# Tuning an antibody against an AlpA family regulator

The target was an AlpA family transcriptional regulator from Micromonosporaceae, and the binder was an antibody Fv.

Target sequence: MGLASAGMNNVVLVGAAEIRSWLRVSRQRAYQLISRDDFPEPYQVLRMGKVWDLAEVERWMRVHRPNDAGRVKP

Starting antibody: VH: QVQLQQPGTELVNPGASLKMSCKTSGYTFTNYNIHWVKQTPGQGLEWIGAINPEAGSTSYSQKFKGKATLTTDTSSSTAYMQLSSLTSEDSAVYYCARRNIFGGGYWGQGTSVTVSS VL: QIVLTQSPSSLAVSVGEKVTLSCKSSQSLLLPSSKRNFLAWYQQKSGRSPKLLLHWASTRESGVPDRFTGSGSGTDFTLTISSVKAEDLAVYYCQQTYDSPRTFGGGTKLEIK

A model of the two together, with the target as the first chain:
């Protein structure tokens, strides 16, 4: 779908490394958190790994990790 | 192309248990959660729960704890939901869905369950 | 959990008419930092599974005609069909995707006169 979706122009994608840095946890612990059933579904899965929408991750962090959510940056 | 296949109909006796399948294809099964939804004319769409096939972790709506049990078989790319101690209130259409970050992106065609007295 | 209230519960319109469907949330679905509203709209035709029409309140899914528009923010959301076609006969549901459990509204049944 080309230009019909205004929301797609606002998508900022992040990977596990960004999420780990905001959570300030080990790689292993970040993987455990990302693997929870309540963690956001990936925006896309690439051969090199999963990528997520920034706003979805921030929403999740504000609900489940509120003390860390302020570190999420666009 | 992503597909979720469910059996069309199940007729079951009260008090029995029913395990229904959701066979997936067209994507890597372990990359996405499977959600289950109940639909009745009076209650509309109700989220039952979700399962992460990679980790095996599950969550359930409070209403369905003790009623529904979610499992997967990664070797066959199939998710299952078992409903226990069936009553007429369990008569409904049950969907599995592979959700995306936007909501429900891919849905099975639904299993219509009728609990006969 | 977040409660979604849809109105009207049903309505009947003629082909070509404009239709406006309401979905109201018991709490805000807006993430202020991104200005993202975590609300989806579904269409369900009789005997079929729900079909996602819009996500993030106003973004159309691929293949959804532009006569379907979503608007609103926070707690008040609207789905508008600018010129109804016979094929639009369906029940329309909103769903919040902000928090678990991801609840649905009660639906609005659209009938064609």

The site on the target ran from an acidic loop (Asp37, Asp38, Glu41, Pro42), through strands carrying Tyr43, Gln44, Val45 and Lys50, to Asp53 and a helix bearing Ala55, Glu56, Glu58 and Arg59. The heavy chain mostly faced the loop and strands, and the light chain the helix. Numbering is sequential along each chain, with no antibody scheme applied.

All structures and outcomes here are predictions, with no measurements behind them. Each mutant was built from and compared with the best design so far, called the reference.

## Heavy-chain phenylalanine 102 to proline, light-chain serine 100 to histidine

Heavy-chain Phe102 rested against target Tyr43, while light-chain Ser100 had no consistent partner. The double mutant ranked better and became the reference. Proline kept the Tyr43 contact and histidine reached target Asp38. That added reach may have helped, although neither replacement was tested alone.

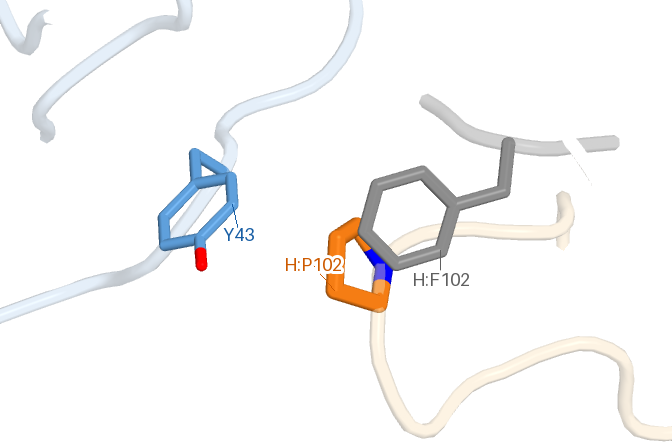
Heavy-chain phenylalanine 102 to proline is shown by target Tyr43, with the old side chain gray, the new one orange and the target blue. Each close-up shows one of several predicted models, with close polar atoms joined by dashes; only those that persist from model to model count as bonds in the text.

## Heavy-chain asparagine 33 to threonine

Asn33 hydrogen-bonded to the backbone of target Asp37 and leaned on Glu41. Predicted affinity increased with threonine, which was carried forward. It packed against Asp37, while heavy-chain Asn52 gained contacts with target Ser35 and Arg36. A compact, branched side chain perhaps fitted this loop more comfortably.

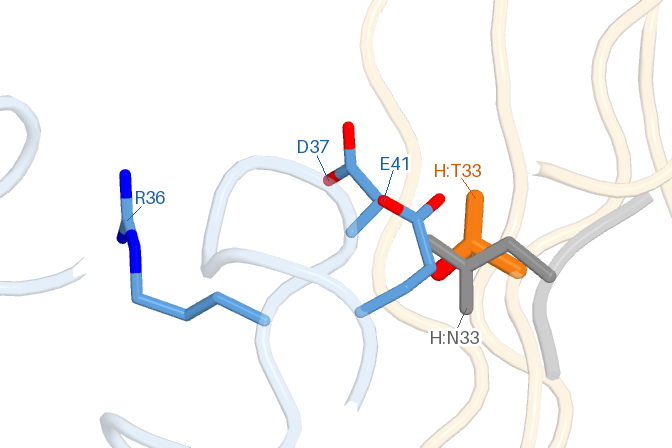
Heavy-chain asparagine 33 to threonine appears with target Arg36, Asp37 and Glu41.

## Heavy-chain isoleucine 101 to valine and proline 102 to arginine, light-chain arginine 36 to glycine

Both heavy-chain residues touched target Tyr43, and light-chain Arg36 formed a salt bridge with target Asp53. This mutant ranked far worse. The new arginine still met Tyr43, but valine lost it and glycine gave up the salt bridge. Either loss could have contributed.

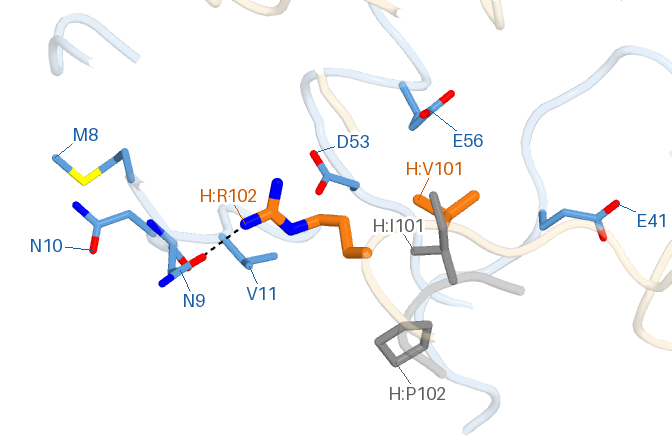
Heavy-chain isoleucine 101 to valine and proline 102 to arginine appear near target Val11, Glu41, Asp53 and Glu56.

## Light-chain serine 34 to tyrosine

Ser34 only grazed target Ala55. Replacing it brought a large predicted loss, even though tyrosine covered target Leu54, Ala55 and Glu58 and hydrogen-bonded to Glu58. Several heavy-chain contacts disappeared, so the bulky ring may have disturbed the fit elsewhere.

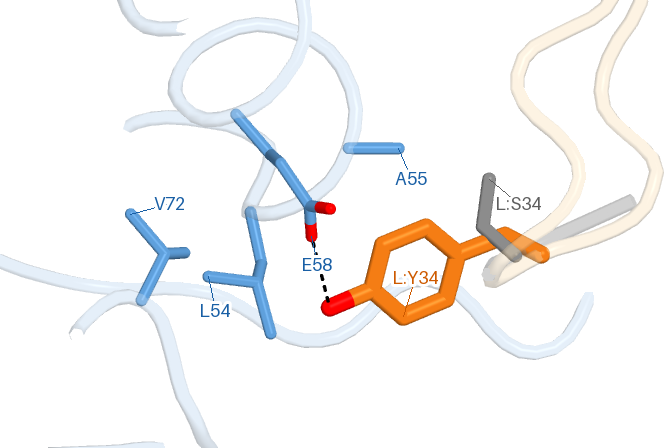
Light-chain serine 34 to tyrosine is drawn with target Leu54, Ala55 and Glu58.

## Heavy-chain isoleucine 101 to valine, light-chain serine 34 to tyrosine

The isoleucine lay against target Tyr43, and the serine brushed target Ala55. Together, the replacements were expected to reduce affinity. Valine retained Tyr43, tyrosine again reached the helix, and light-chain Trp56 lost a hydrogen bond to target Glu56. Why the setback was milder than with tyrosine alone is unclear.

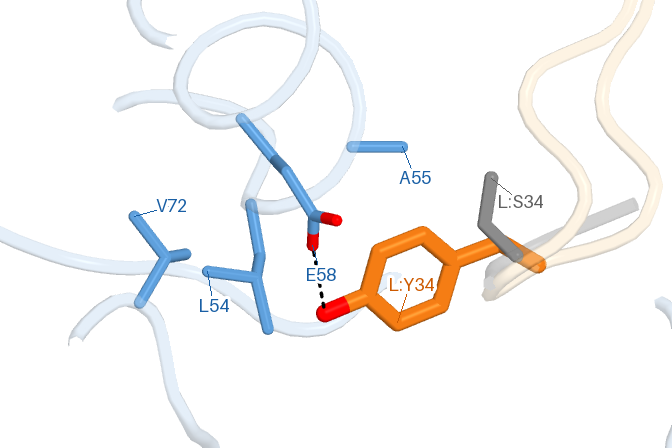
Target Leu54, Ala55 and Glu58 accompany light-chain serine 34 to tyrosine.

## Heavy-chain asparagine 52 to tyrosine, light-chain leucine 31 to arginine

Heavy-chain Asn52 hydrogen-bonded to the target backbone at Ser35 and Arg36, while light-chain Leu31 sat on target Ala55, Glu58 and Arg59. Predicted affinity decreased sharply. The complex could not be modelled reliably, so crowding by the larger side chains is only a guess.

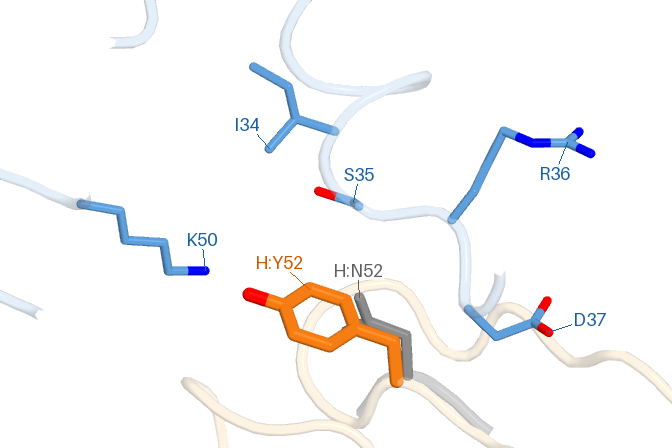
Heavy-chain asparagine 52 to tyrosine is overlaid on the earlier pose, near target Ser35, Arg36 and Asp37.

## Heavy-chain threonine 58 to alanine and glycine 103 to lysine

The backbone of Thr58 hydrogen-bonded to target Asp37, whereas Gly103 made no lasting contact. The ranking hardly moved, and the reference stayed. Alanine just brushed Asp37 and lysine found no partner, suggesting that the hydrogen bond contributed little.

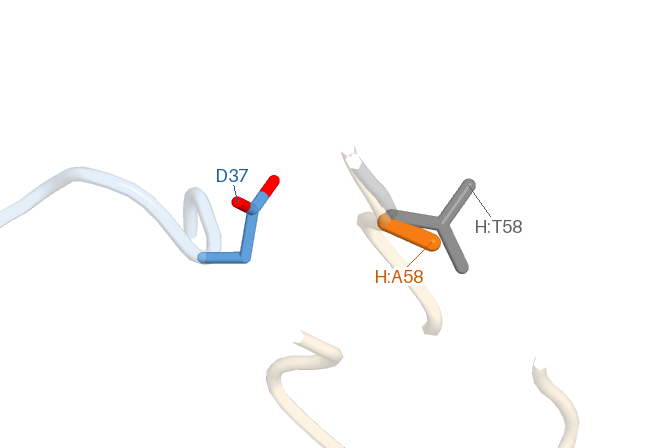
Heavy-chain threonine 58 to alanine is shown beside target Asp37.

## Heavy-chain isoleucine 101 to valine, light-chain leucine 31 to isoleucine and phenylalanine 38 to serine

Heavy-chain Ile101 touched target Tyr43, and both light-chain residues lined the helix, the phenylalanine covering target Ala55, Glu56 and Arg59. The combination was predicted to be very harmful. Valine lost contact, the new isoleucine missed Ala55, and serine scarcely reached Arg59. Removing so much packing probably loosened the interface.

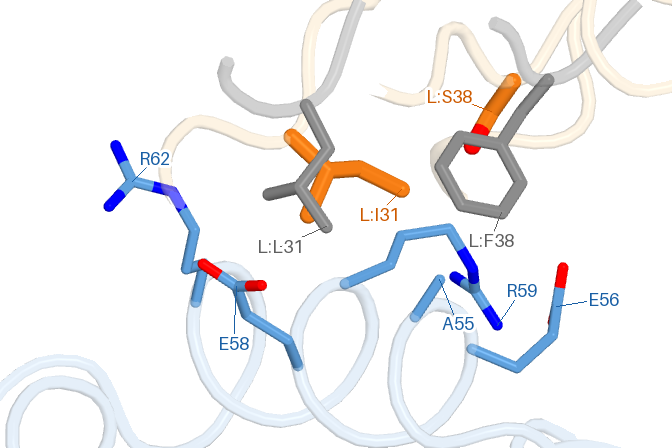
Light-chain leucine 31 to isoleucine and phenylalanine 38 to serine appear with target Ala55, Glu56, Glu58 and Arg59.

## Heavy-chain serine 57 to threonine and isoleucine 101 to valine, light-chain histidine 100 to aspartate

The serine hydrogen-bonded to target Asp37, the isoleucine met target Tyr43, and the histidine lay against target Asp37 and Asp38. The mutant ranked worse. Threonine bonded to the loop backbone, valine moved onto target Glu56, and aspartate sat close to Asp38. Repulsion between those negative charges is one plausible cause.

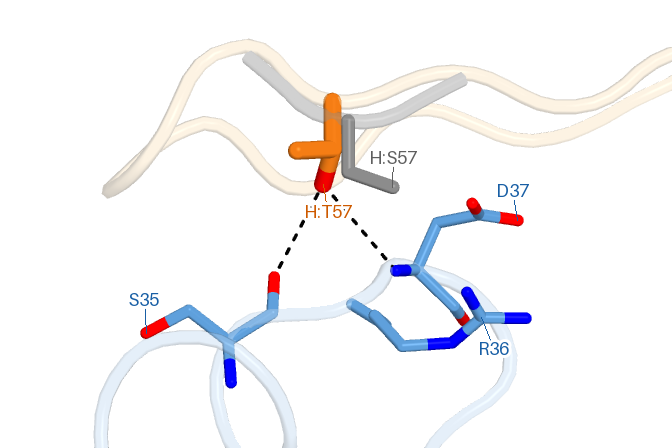
Heavy-chain serine 57 to threonine is drawn with target Ser35, Arg36 and Asp37.

## Heavy-chain threonine 58 to alanine, light-chain lysine 35 to asparagine

The threonine bonded through its backbone to target Asp37, while the lysine had no regular partner. Predicted affinity was essentially unchanged, and neither replacement was kept. Alanine grazed Asp37 and asparagine stayed unengaged, consistent with two peripheral positions.

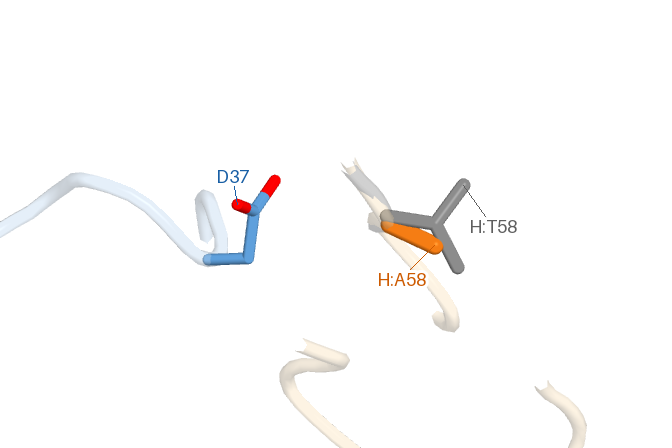
Target Asp37 appears alongside heavy-chain threonine 58 to alanine.

## Heavy-chain threonine 58 to alanine

Here Thr58, with its backbone bond to target Asp37, was replaced alone. Alanine was predicted to be harmless but offered no gain, so the reference stood. Only a faint Asp37 contact remained, again suggesting a dispensable bond.

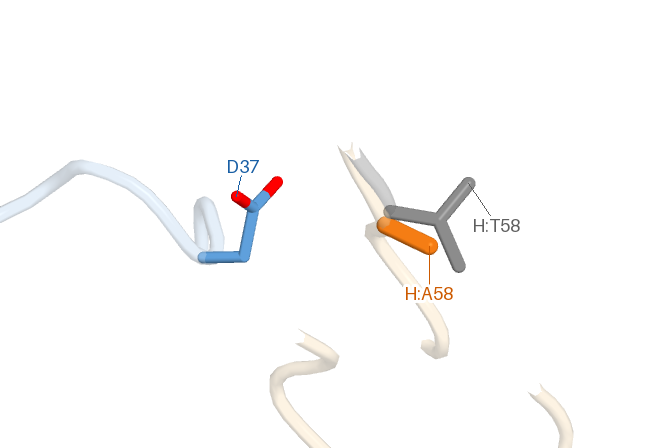
Heavy-chain threonine 58 to alanine is pictured with target Asp37.

## Heavy-chain threonine 33 to asparagine, light-chain histidine 100 to serine

Both residues touched target Asp37, and the histidine also met Asp38. Restoring the starting residues produced a predicted loss. Asparagine hydrogen-bonded to target Glu41 and the Asp37 backbone, but serine lost the loop. The result agreed with the earlier preference for threonine, without isolating the histidine's share.

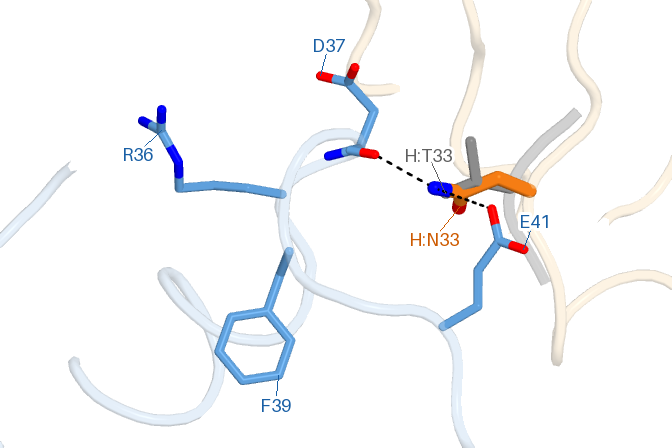
Heavy-chain threonine 33 to asparagine is shown near target Asp37 and Glu41.

## Heavy-chain histidine 35 to lysine

His35 made a hydrogen bond to target Glu41. Lysine ranked far worse, despite forming a salt bridge with that glutamate. Heavy-chain residues 31 to 33 each lost a contact, so the longer, charged side chain may have been hard to accommodate.

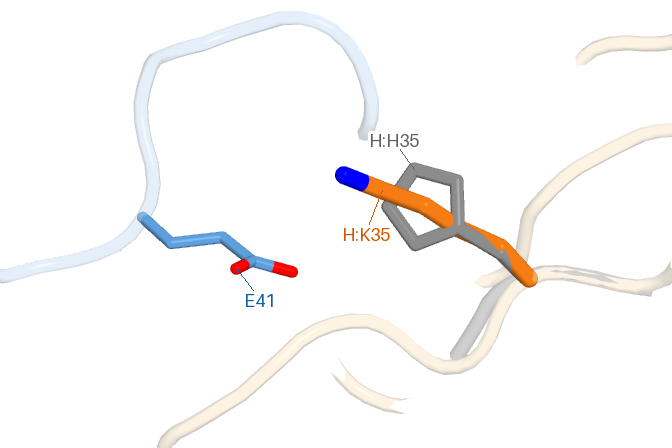
Heavy-chain histidine 35 to lysine appears beside target Glu41.

## Heavy-chain threonine 33 to tyrosine and alanine 55 to glycine

Thr33 rested on target Asp37, and heavy-chain Ala55 skimmed target Ser35. A large predicted loss followed their replacement. Tyrosine settled on target Glu41 and Pro42, glycine lost touch, and the antibody shifted. The ring was possibly too big for this position.

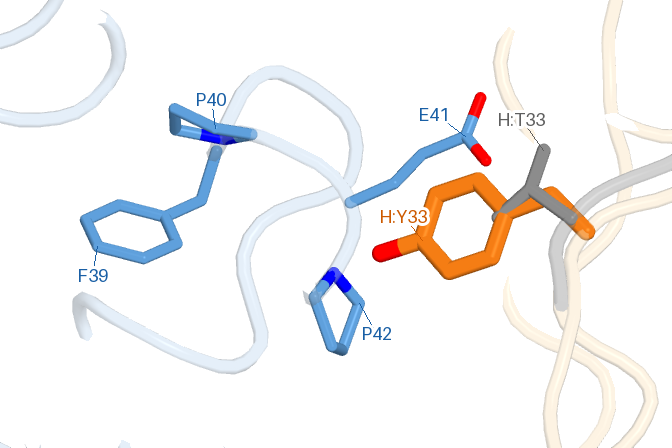
Heavy-chain threonine 33 to tyrosine is shown near target Glu41 and Pro42, with the old binder overlaid on the new pose.

## Light-chain leucine 31 to phenylalanine

Leu31 nestled against target Ala55, Glu58 and Arg59. With phenylalanine, predicted affinity decreased. The ring traded Ala55 for target Arg62, and light-chain Phe38 also lost Ala55, suggesting that leucine matched the helix surface better.

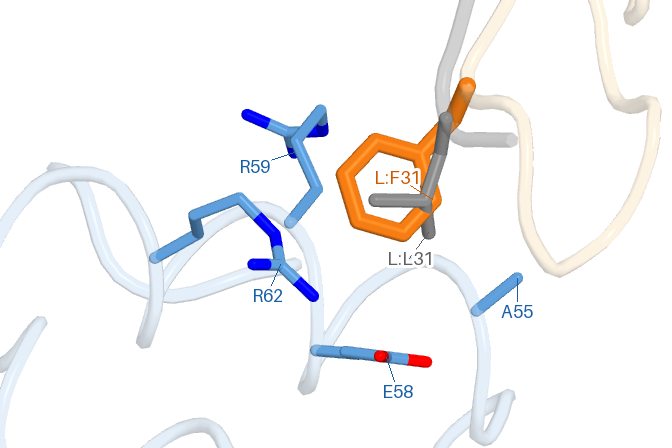
Light-chain leucine 31 to phenylalanine is drawn with target Ala55, Glu58, Arg59 and Arg62.

## Heavy-chain asparagine 31 to tyrosine and asparagine 52 to isoleucine, light-chain aspartate 99 to glycine

Heavy-chain Asn31 touched target Val45 and Lys50, heavy-chain Asn52 held target residues 35 to 37, and the aspartate grazed target Arg59, Val63 and His64. This mutant ranked better and became the reference.

In a shifted pose, tyrosine packed against target Gln44 and made a backbone-to-backbone hydrogen bond with Val45. Isoleucine met target Pro42 and Lys50, heavy-chain Glu54 regained a salt bridge to that lysine, and glycine had no stable contact. A closer fit to the strands may explain the combined gain.

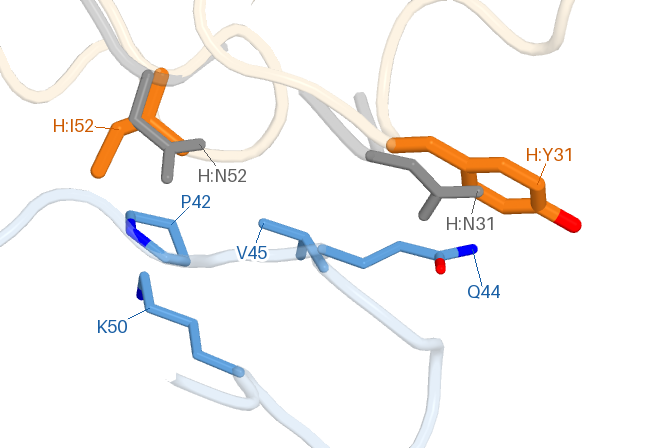
Heavy-chain asparagine 31 to tyrosine and asparagine 52 to isoleucine appear with target Pro42, Gln44, Val45 and Lys50, the old binder overlaid on the new pose.

## Heavy-chain isoleucine 52 to leucine, threonine 58 to asparagine and arginine 99 to leucine

Ile52 contacted target Pro42 and Lys50, the threonine now only brushed target Asp37, and the arginine formed salt bridges with target Glu41 and Glu56. The replacements were expected to reduce affinity greatly. Heavy-chain Leu52 kept its partners and Asn58 remained marginal, but Leu99 disengaged. Losing the arginine's charge pairing seems the likeliest cause.

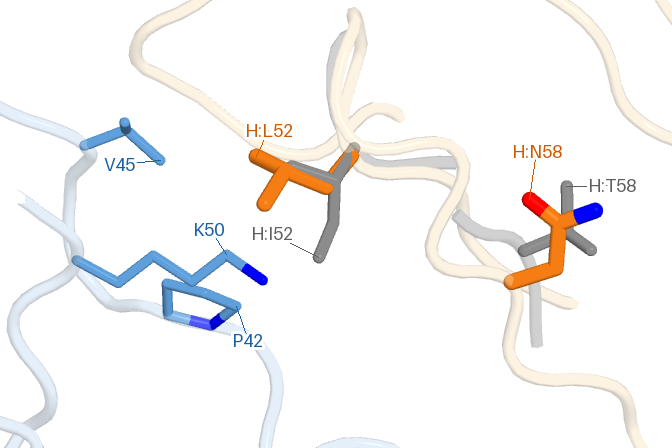
Heavy-chain isoleucine 52 to leucine and threonine 58 to asparagine appear with target Pro42, Val45 and Lys50.

## Light-chain serine 34 to tyrosine and glycine 99 to aspartate

Ser34 lightly touched target Ala55, and the glycine had no steady partner. The pair ranked worse. Tyrosine met target Leu54 and Ala55, aspartate made only glancing contacts, and heavy-chain Glu54 lost its salt bridge. Bulk at position 34 may again have unsettled the fit.

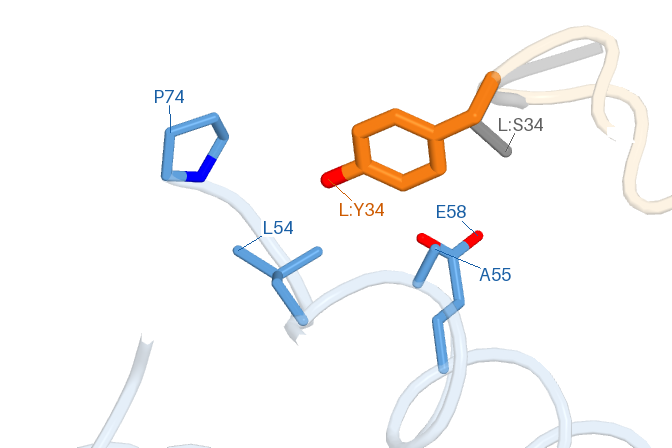
Light-chain serine 34 to tyrosine is pictured near target Leu54, Ala55 and Glu58.

## The resulting design and what this target wants

The best design carried heavy-chain Tyr31, Thr33, Ile52 and Pro102 with light-chain Gly99 and His100. It ranked far better than the start, and its interface was modelled with confidence.

Final antibody: VH: QVQLQQPGTELVNPGASLKMSCKTSGYTFTYYTIHWVKQTPGQGLEWIGAIIPEAGSTSYSQKFKGKATLTTDTSSSTAYMQLSSLTSEDSAVYYCARRNIPGGGYWGQGTSVTVSS VL: QIVLTQSPSSLAVSVGEKVTLSCKSSQSLLLPSSKRNFLAWYQQKSGRSPKLLLHWASTRESGVPDRFTGSGSGTDFTLTISSVKAEDLAVYYCQQTYGHPRTFGGGTKLEIK

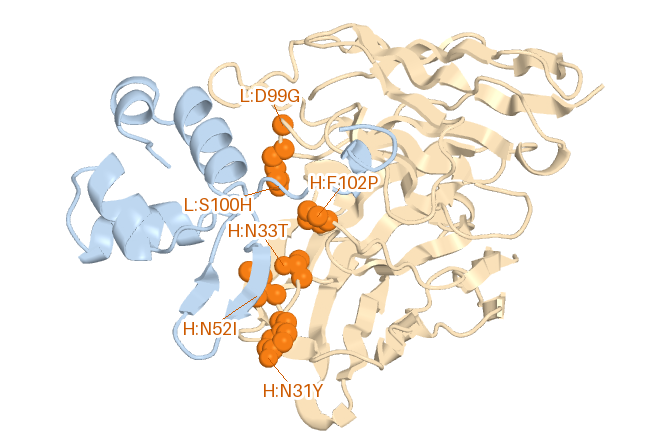
The final complex shows the target in pale blue and the binder in pale orange, with side chains changed from the start as orange spheres.

Around the target's acidic residues, the predictions favor hydrogen-bond donors and well-placed positive charges: heavy-chain Thr33, His35 and Arg99 at Glu41, light-chain His100 beside Asp37 and Asp38, and light-chain Arg36 at Asp53. Along the strands, they favor an aromatic residue at heavy-chain 31, nonpolar ones at 52, 101 and 102, and glutamate at 54 opposite target Lys50. On the helix, they favor the hydrophobic pairing of light-chain Leu31 and Phe38. Many of these preferences rest on contacts or combined replacements.

The predictions argue directly against tyrosine at light-chain 34, phenylalanine at light-chain 31 and lysine at heavy-chain 35, although each made appealing new contacts. Less directly, they discourage an acid at light-chain 100, bulk at heavy-chain 33, and removing heavy-chain Arg99 or light-chain Arg36 or Phe38.